# Mutations in a nanobody against an alphaproteobacterial virulence factor domain-containing protein

The target is a virulence factor domain-containing protein from Alphaproteobacteria, or possibly one domain of it.

Target sequence: MQVTIIYWRDIPSQVVSGTGRKKSKIMLSDRFQEAIDMAAMRDKSHESSDYLEGWRKENLSEFDETAEDITASVASGLEAKFDDELLRSFVTNGGWETR

Starting nanobody, numbered sequentially along the chain: QVQLVESGGGLVQPGRSLRLSCAASGYTSGPLSRAWYRQAPGKQRELVASIMYLGSLYYADSVKGRFTISRDNGKNTVYLQMNSLKPEDTAVYYCNVGPEDYWGQGTQVTVSS

Here is the predicted structure of the unmutated complex.
């Protein structure tokens, strides 16, 4: 089972697993989506192809567990890792972790 | 893989209106934001309008006041209402979904007498 984290720059947005019609998806909470919006608007990336180029995927190792269990576990870990202060720092840095 | 299907284009006279639709088919990562782009022959693709996850709107100066972007998240569809069309609006129109950089064949809009 392939699990993918979808980011805008370095801000995570979604966790996706499976293929085709059996995909499982968890959108991270609104604060992540809001952070992406704010980061993109801060440097006007939303007004150009730079916004689209910010989207990327990170493929995790294959797992034997069900897609539902793995997707939820990965999403929960991301929710715990990124508290509001950390997200704010990413927003201030244009969506990047370090610069 | 996710597909985006643009529709609603056509040949119209100047001053008329068209409404474009962009439906996502297959399972998507979800609509974080959607954008309409257009490409005229011999020109680079340009951003026309966008709607972000929280509803922030952007319009290119050339279309402000004439075009309106909207979305129906229940149908996973984004619309572009194009009023007062001009010959310079002639282009192939494309939409995309936030986390995926998919470009379909687009929908042709031709504004000519």
């Amino acid at each position: 089972m392939q699990v993918t984290i979808i980011y805008w720059r370095d801000i995570p947005s979604q966790v996706v697993s499976g293929t085709g019609r059996k995909k499982s998806k968890i959108m991270l909470s609104d604060r992540f989506q809001e952070a992406i919006d704010m980061a993109a608007m801060r440097d006007k990336s939303h007004e150009s192809s730079d916004y689209l180029e910010g989207w990327r995927k990170e493929n995790l190792s294959e797992f034997d567990e069900t897609a539902e269990d793995i997707t939820a576990s990965v999403a929960s870990g991301l929710e715990a890792k990124f508290d509001d202060e950390l997200l704010r720092s990413f927003v201030t840095n244009g969506g990047w972790e370090t610069r | 893989q996710v597909q985006l299907v643009e529709s609603g284009g056509g040949l119209v006279q100047p001053g008329r209106s068209l409404r474009l639709s962009c439906a996502a088919s297959g399972y998507t990562s979800g609509p974080l934001s959607r954008a309409w782009y257009r490409q005229a022959p011999g020109k680079q693709r340009e951003l026309v309008a966008s709607i972000m996850y929280l509803g922030s709107l952007y319009y290119a100066d050339s279309v402000k006041g004439r075009f309106t972007i909207s979305r129906d998240n229940g149908k996973n569809t984004v619309y572009l209402q194009m009023n007062s069309l001009k010959p310079e609006d002639t282009a192939v129109y494309y939409c995309n979904v936030g986390p995926e950089d998919y470009w379909g064949q687009g929908t042709q809009v031709t504004v000519s007498s």

All structures are computed, and every effect on binding is a prediction rather than a measurement.

## Y27E, G98P and P99A

Introduced into the binder, Y27E, G98P and P99A improve predicted affinity. In CDR3, P98 packs against target L52, where glycine had no stable partner, and may also stiffen the loop. A99 keeps target W55 but releases I6, while E27 in CDR1 loses tyrosine's contact with target K23. Elsewhere, binder L47, Y58 and E100 gain target L52, S48 and K25, respectively. This variant becomes the parent, the design on which further trials build.

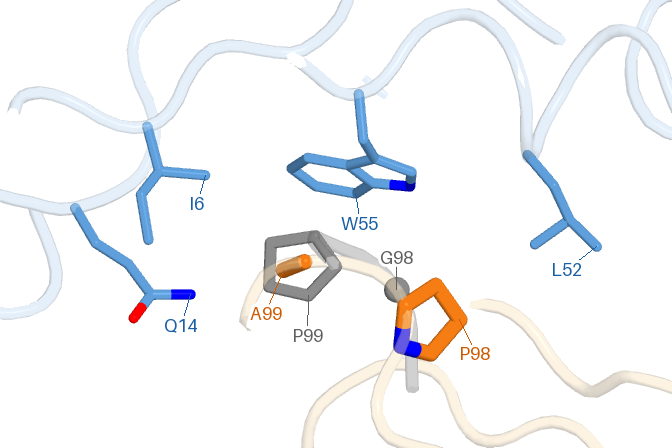
P99A and G98P near target I6, Q14, L52 and W55, with old side chains gray, new ones orange and target residues blue. Each close-up shows one of several predicted models, with close polar atoms joined by dashes; the text goes by what most predictions agree on, which may be fewer bonds.

## S29D and Y53N

With S29D and Y53N, predicted binding is essentially unaffected, and the parent stays. In CDR2, N53 keeps the backbone hydrogen bond to target D37 but loses tyrosine's bond to D30 and packing against Q33. Binder position 29 remains peripheral. New packing of binder P31 against target Q14 and W55 may offset the losses.

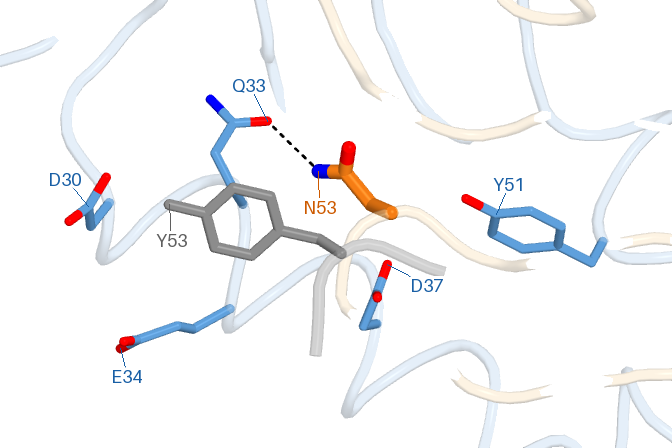
Y53N near target D30, Q33, E34, D37 and Y51.

## Y53H and E100T

In the parent, Y53H and E100T produce a loss in predicted binding. Histidine still lies against target Q33 but no longer bonds to D30. The short, neutral T100 forfeits the salt bridge to target K25 and only grazes Q14. Either change could be responsible.

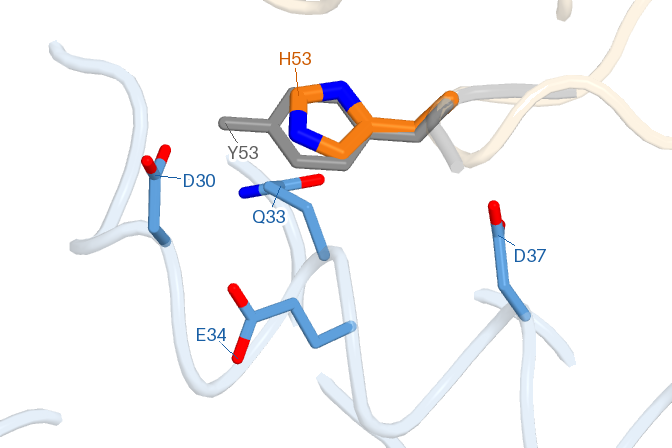
Y53H near target D30, Q33, E34 and D37.

## L54G and G55V

For L54G and G55V, the predicted verdict is a large loss. Binder L54 normally rests on E34 and D37 of a target helix. Glycine removes that side chain, and valine next door may strain the CDR2 turn, but the variant cannot be placed reliably enough to tell.

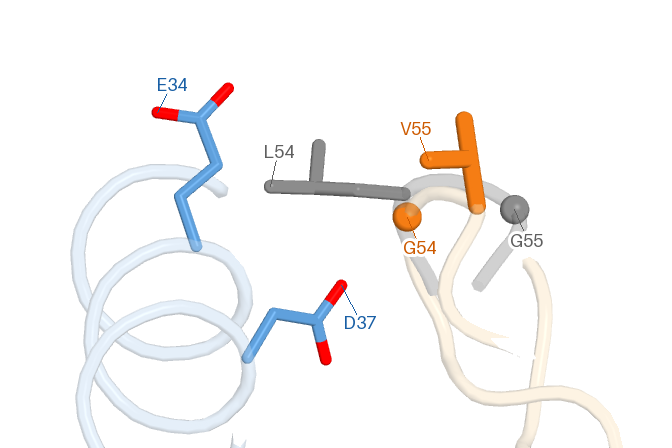
L54G and G55V near target E34 and D37.

## S33F, Y53L and L54K

Together, S33F, Y53L and L54K compromise predicted affinity. Phenylalanine and leucine lack the hydroxyls of binder S33 and Y53, which hydrogen-bond to target Y51 and D30. Lysine might seem suited to the acidic target helix, but the binding geometry is too uncertain to assign new contacts.

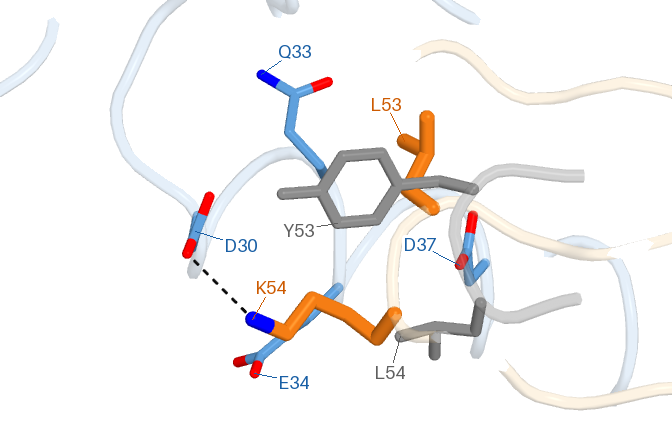
Y53L and L54K near target D30, Q33, E34 and D37.

## S29G and Y58R

With S29G and Y58R, modelled binding suffers greatly. Binder S29 only brushes the target, whereas Y58 lies against target loop residues E47 and S48. Losing that ring or loosening CDR1 could matter, although no dependable complex emerges.

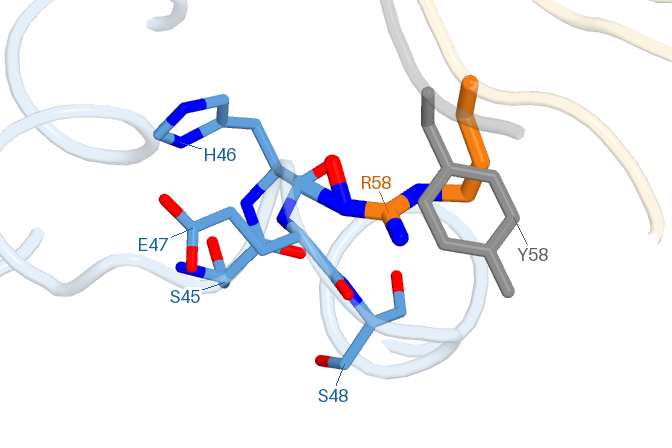
Y58R near target S45, H46, E47 and S48.

## L32Y, M52K and A99I

Introduced into the parent, L32Y, M52K and A99I produce a large predicted loss. Bulkier residues replace those facing target M27 and W55, and a charge replaces the methionine nestled among target D37, H46 and Y51. Crowding and charge burial are plausible causes, but the variant's placement is unresolved.

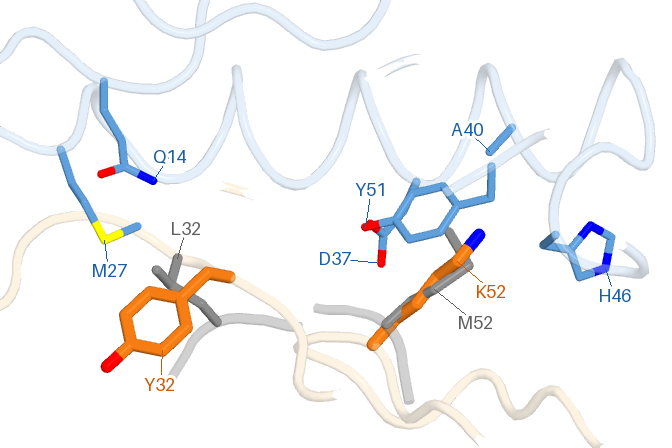
M52K and L32Y, laid onto the parent's pose, near target Q14, M27, D37, H46 and Y51.

## P31R and E100N

P31R and E100N give the binder a greatly improved predicted affinity. Where proline made no lasting contact, R31 in CDR1 forms a salt bridge with target D30. N100 exchanges the salt bridge to target K25 for a hydrogen bond to Q14, a natural partner for its amide. Their separate contributions are unknown, and both pass into the new parent.

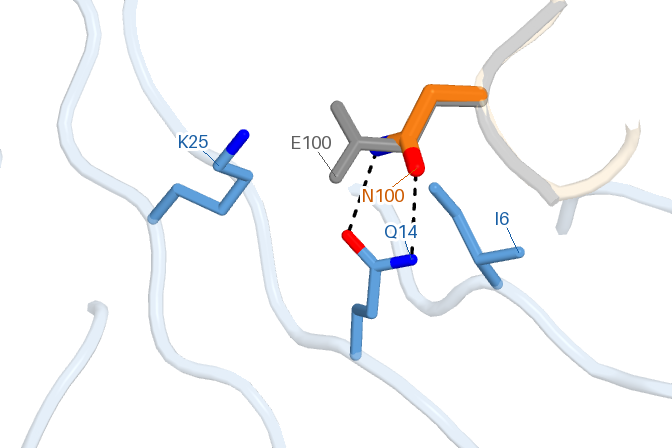
E100N near target I6, Q14 and K25.

## T28I, S29E and L57T

With T28I, S29E and L57T, predicted binding improves. The mutated residues explain little: E29 packs against target M27 as serine did, and neither I28 nor T57 has a steady partner. The benefit may be indirect, since binder E27 gains a backbone hydrogen bond to target K25, while binder M52 and P98 reach target M41 and W55. All three mutations are carried forward.

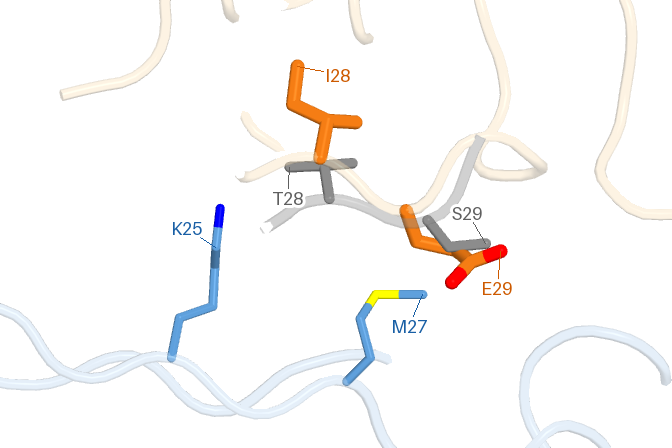
S29E and T28I near target K25 and M27.

## E29S, Y53F and P98M

In this parent, E29S, Y53F and P98M produce a large loss in computed binding. The nanobody shifts on the target, and F53 holds only target Q33, without the bonds to D30 and D37. M98 merely skims target L52 and W55, against which proline packed, and S29 releases target M27.

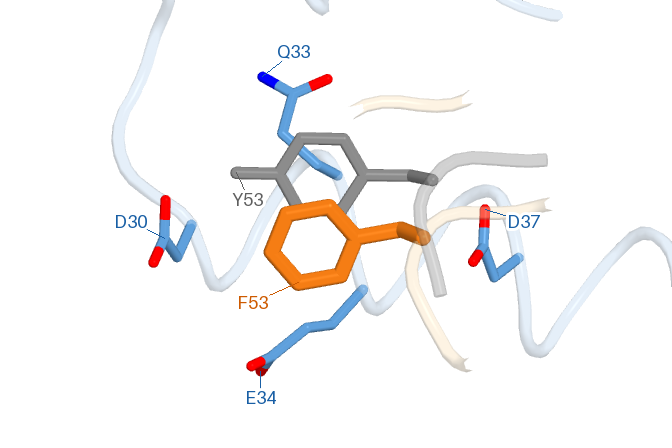
Y53F near target D30, Q33, E34 and D37.

## P98A, A99G and Y102L

For P98A, A99G and Y102L, the predicted verdict is a loss. A98 keeps target W55 but not L52, G99 scarcely meets target W55, and L102 has no stable contact. Binder D101 gains a salt bridge to target K57, apparently too little to compensate for a thinner, probably more flexible CDR3.

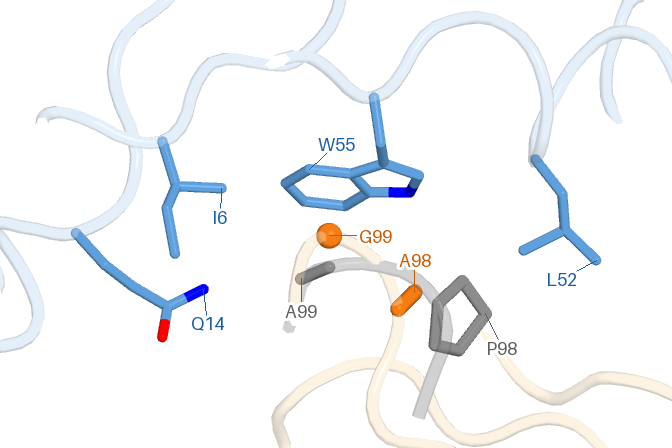
A99G and P98A near target I6, Q14, L52 and W55.

## R31S, L32V and Y53I

Introduced together, R31S, L32V and Y53I lower the expected affinity. Serine gives up the salt bridge to target D30, and the shorter valine hardly reaches M27. I53 finds hydrophobic contacts with target I36 and W55, but loses the hydrogen bond to D30, stripping that aspartate of both partners.

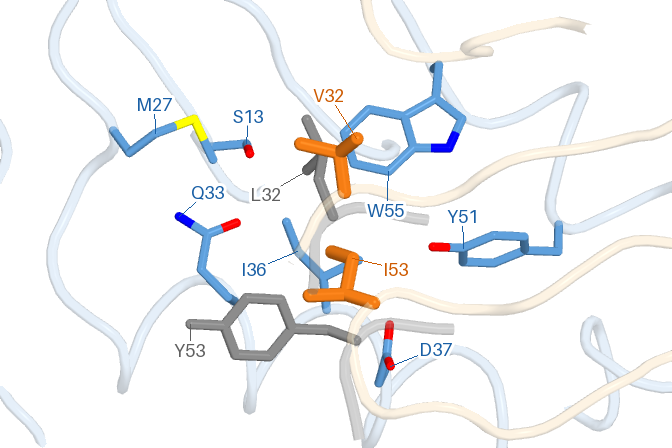
Y53I and L32V near target M27, Q33, I36, D37 and W55.

## E27Y, Y53F and A99P

With E27Y, Y53F and A99P, predicted binding suffers. P99 adds packing against target I6 and K57, and F53 stays on the helix. However, hydrogen bonds from binder positions 27, 53 and 100 to target K25, D30 and Q14 disappear, suggesting that the added packing does not replace them.

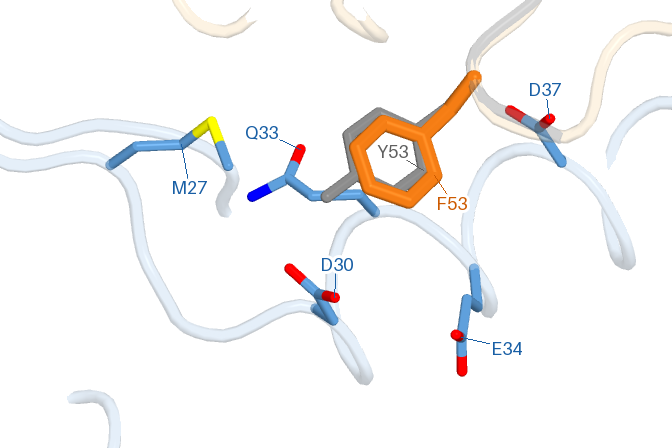
Y53F near target M27, D30, Q33, E34 and D37.

## Y53H and L54M

In the parent, Y53H and L54M produce a loss in modelled binding. M54 reproduces leucine's contacts, whereas H53 loses target D30 and E34. This points toward the histidine, although CDR1 contacts also change, with binder E29 replacing E27 as the partner of target K25.

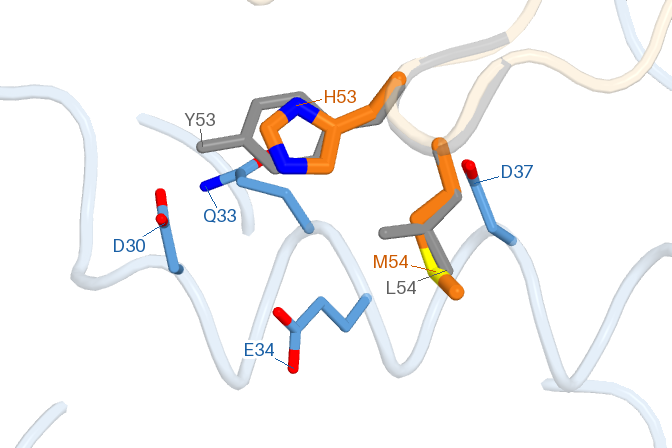
Y53H and L54M near target D30, Q33, E34 and D37.

## L32I, Y53F and N100W

For L32I, Y53F and N100W, the computed verdict is a loss. W100 preserves the hydrogen bond to target Q14 and adds packing against K25. The cost may instead lie with the β-branched I32, which leaves target M27, or with F53, which touches target D30 without bonding to it.

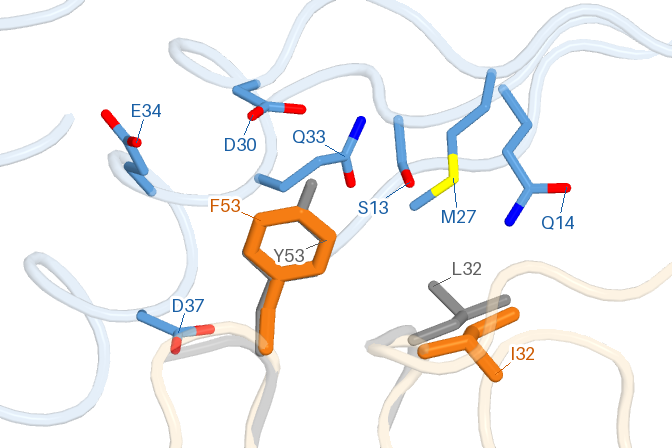
Y53F and L32I near target Q14, M27, D30, Q33 and D37.

## R31H and P98N

R31H and P98N give a severely compromised predicted affinity. Histidine, shorter than arginine and mostly uncharged, loses the salt bridge to target D30. N98 contacts target Y51, L52 and W55, but its polar amide may suit that hydrophobic patch poorly. Binder N100 also loses its bond to target Q14.

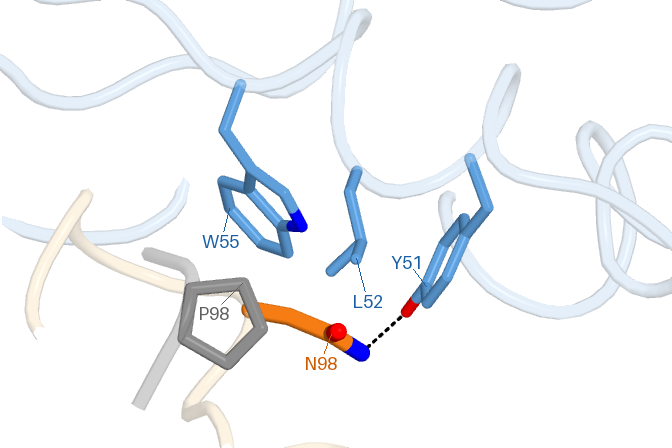
P98N near target Y51, L52 and W55.

## L32Q, Y58T and P98M

With L32Q, Y58T and P98M, predicted binding suffers greatly. Q32 trades hydrophobic contact with target M27 for a hydrogen bond to Q14. T58 exchanges target S48 for H46, and M98 exchanges target L52 for I6. Each finds a partner, so the contacts alone do not explain the size of the loss.

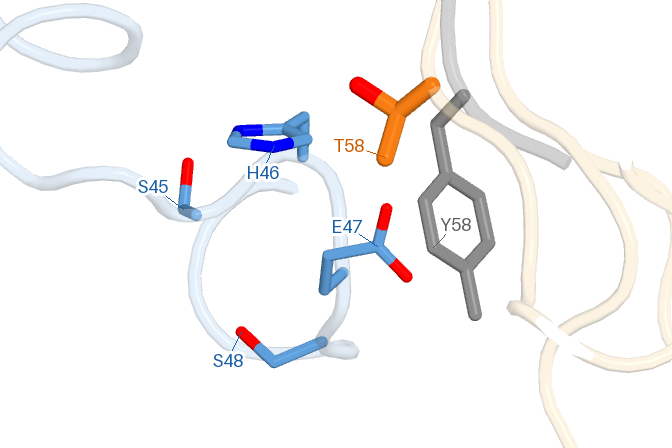
Y58T near target S45, H46, E47 and S48.

## The resulting design and the target's preferences

The best design carries Y27E, T28I, S29E, P31R, L57T, G98P, P99A and E100N. It is predicted to bind far better than the starting nanobody, through a confidently modelled interface.

Final sequence: QVQLVESGGGLVQPGRSLRLSCAASGEIEGRLSRAWYRQAPGKQRELVASIMYLGSTYYADSVKGRFTISRDNGKNTVYLQMNSLKPEDTAVYYCNVPANDYWGQGTQVTVSS

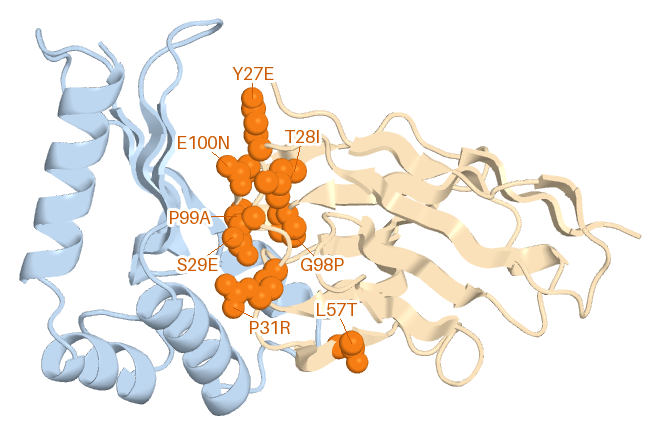
The final complex, with the target pale blue, the binder pale orange and side chains that differ from the start as orange spheres.

Because every trial combines mutations, preferences at single positions are inferences. Against the target's acidic helix, the predictions favor a long cation at binder position 31 and tyrosine at 53, both engaging target D30, with backbone bonds from binder Y53 and L54 to target D37. Tyrosine may not be indispensable, since asparagine is tolerated alongside S29D in an earlier parent, but every other replacement accompanies a loss.

Around this helix, the predictions favor binder L32 on target M27, the small hydroxyl-bearing S33 on target Y51, uncharged M52 among target D37, M41, H46 and Y51, and aromatic Y58 on target E47 and S48. In CDR3, they favor compact, nonpolar P98 and A99 over the target's L52 and W55 patch, supported by framework L47, and a neutral hydrogen-bonding residue at 100 for target Q14.

They disfavor combinations that replace binder R31, L32, Y58 or P98, put a charge at 52, or remodel the turn at 54 and 55. Added contacts elsewhere do not reliably repay such changes.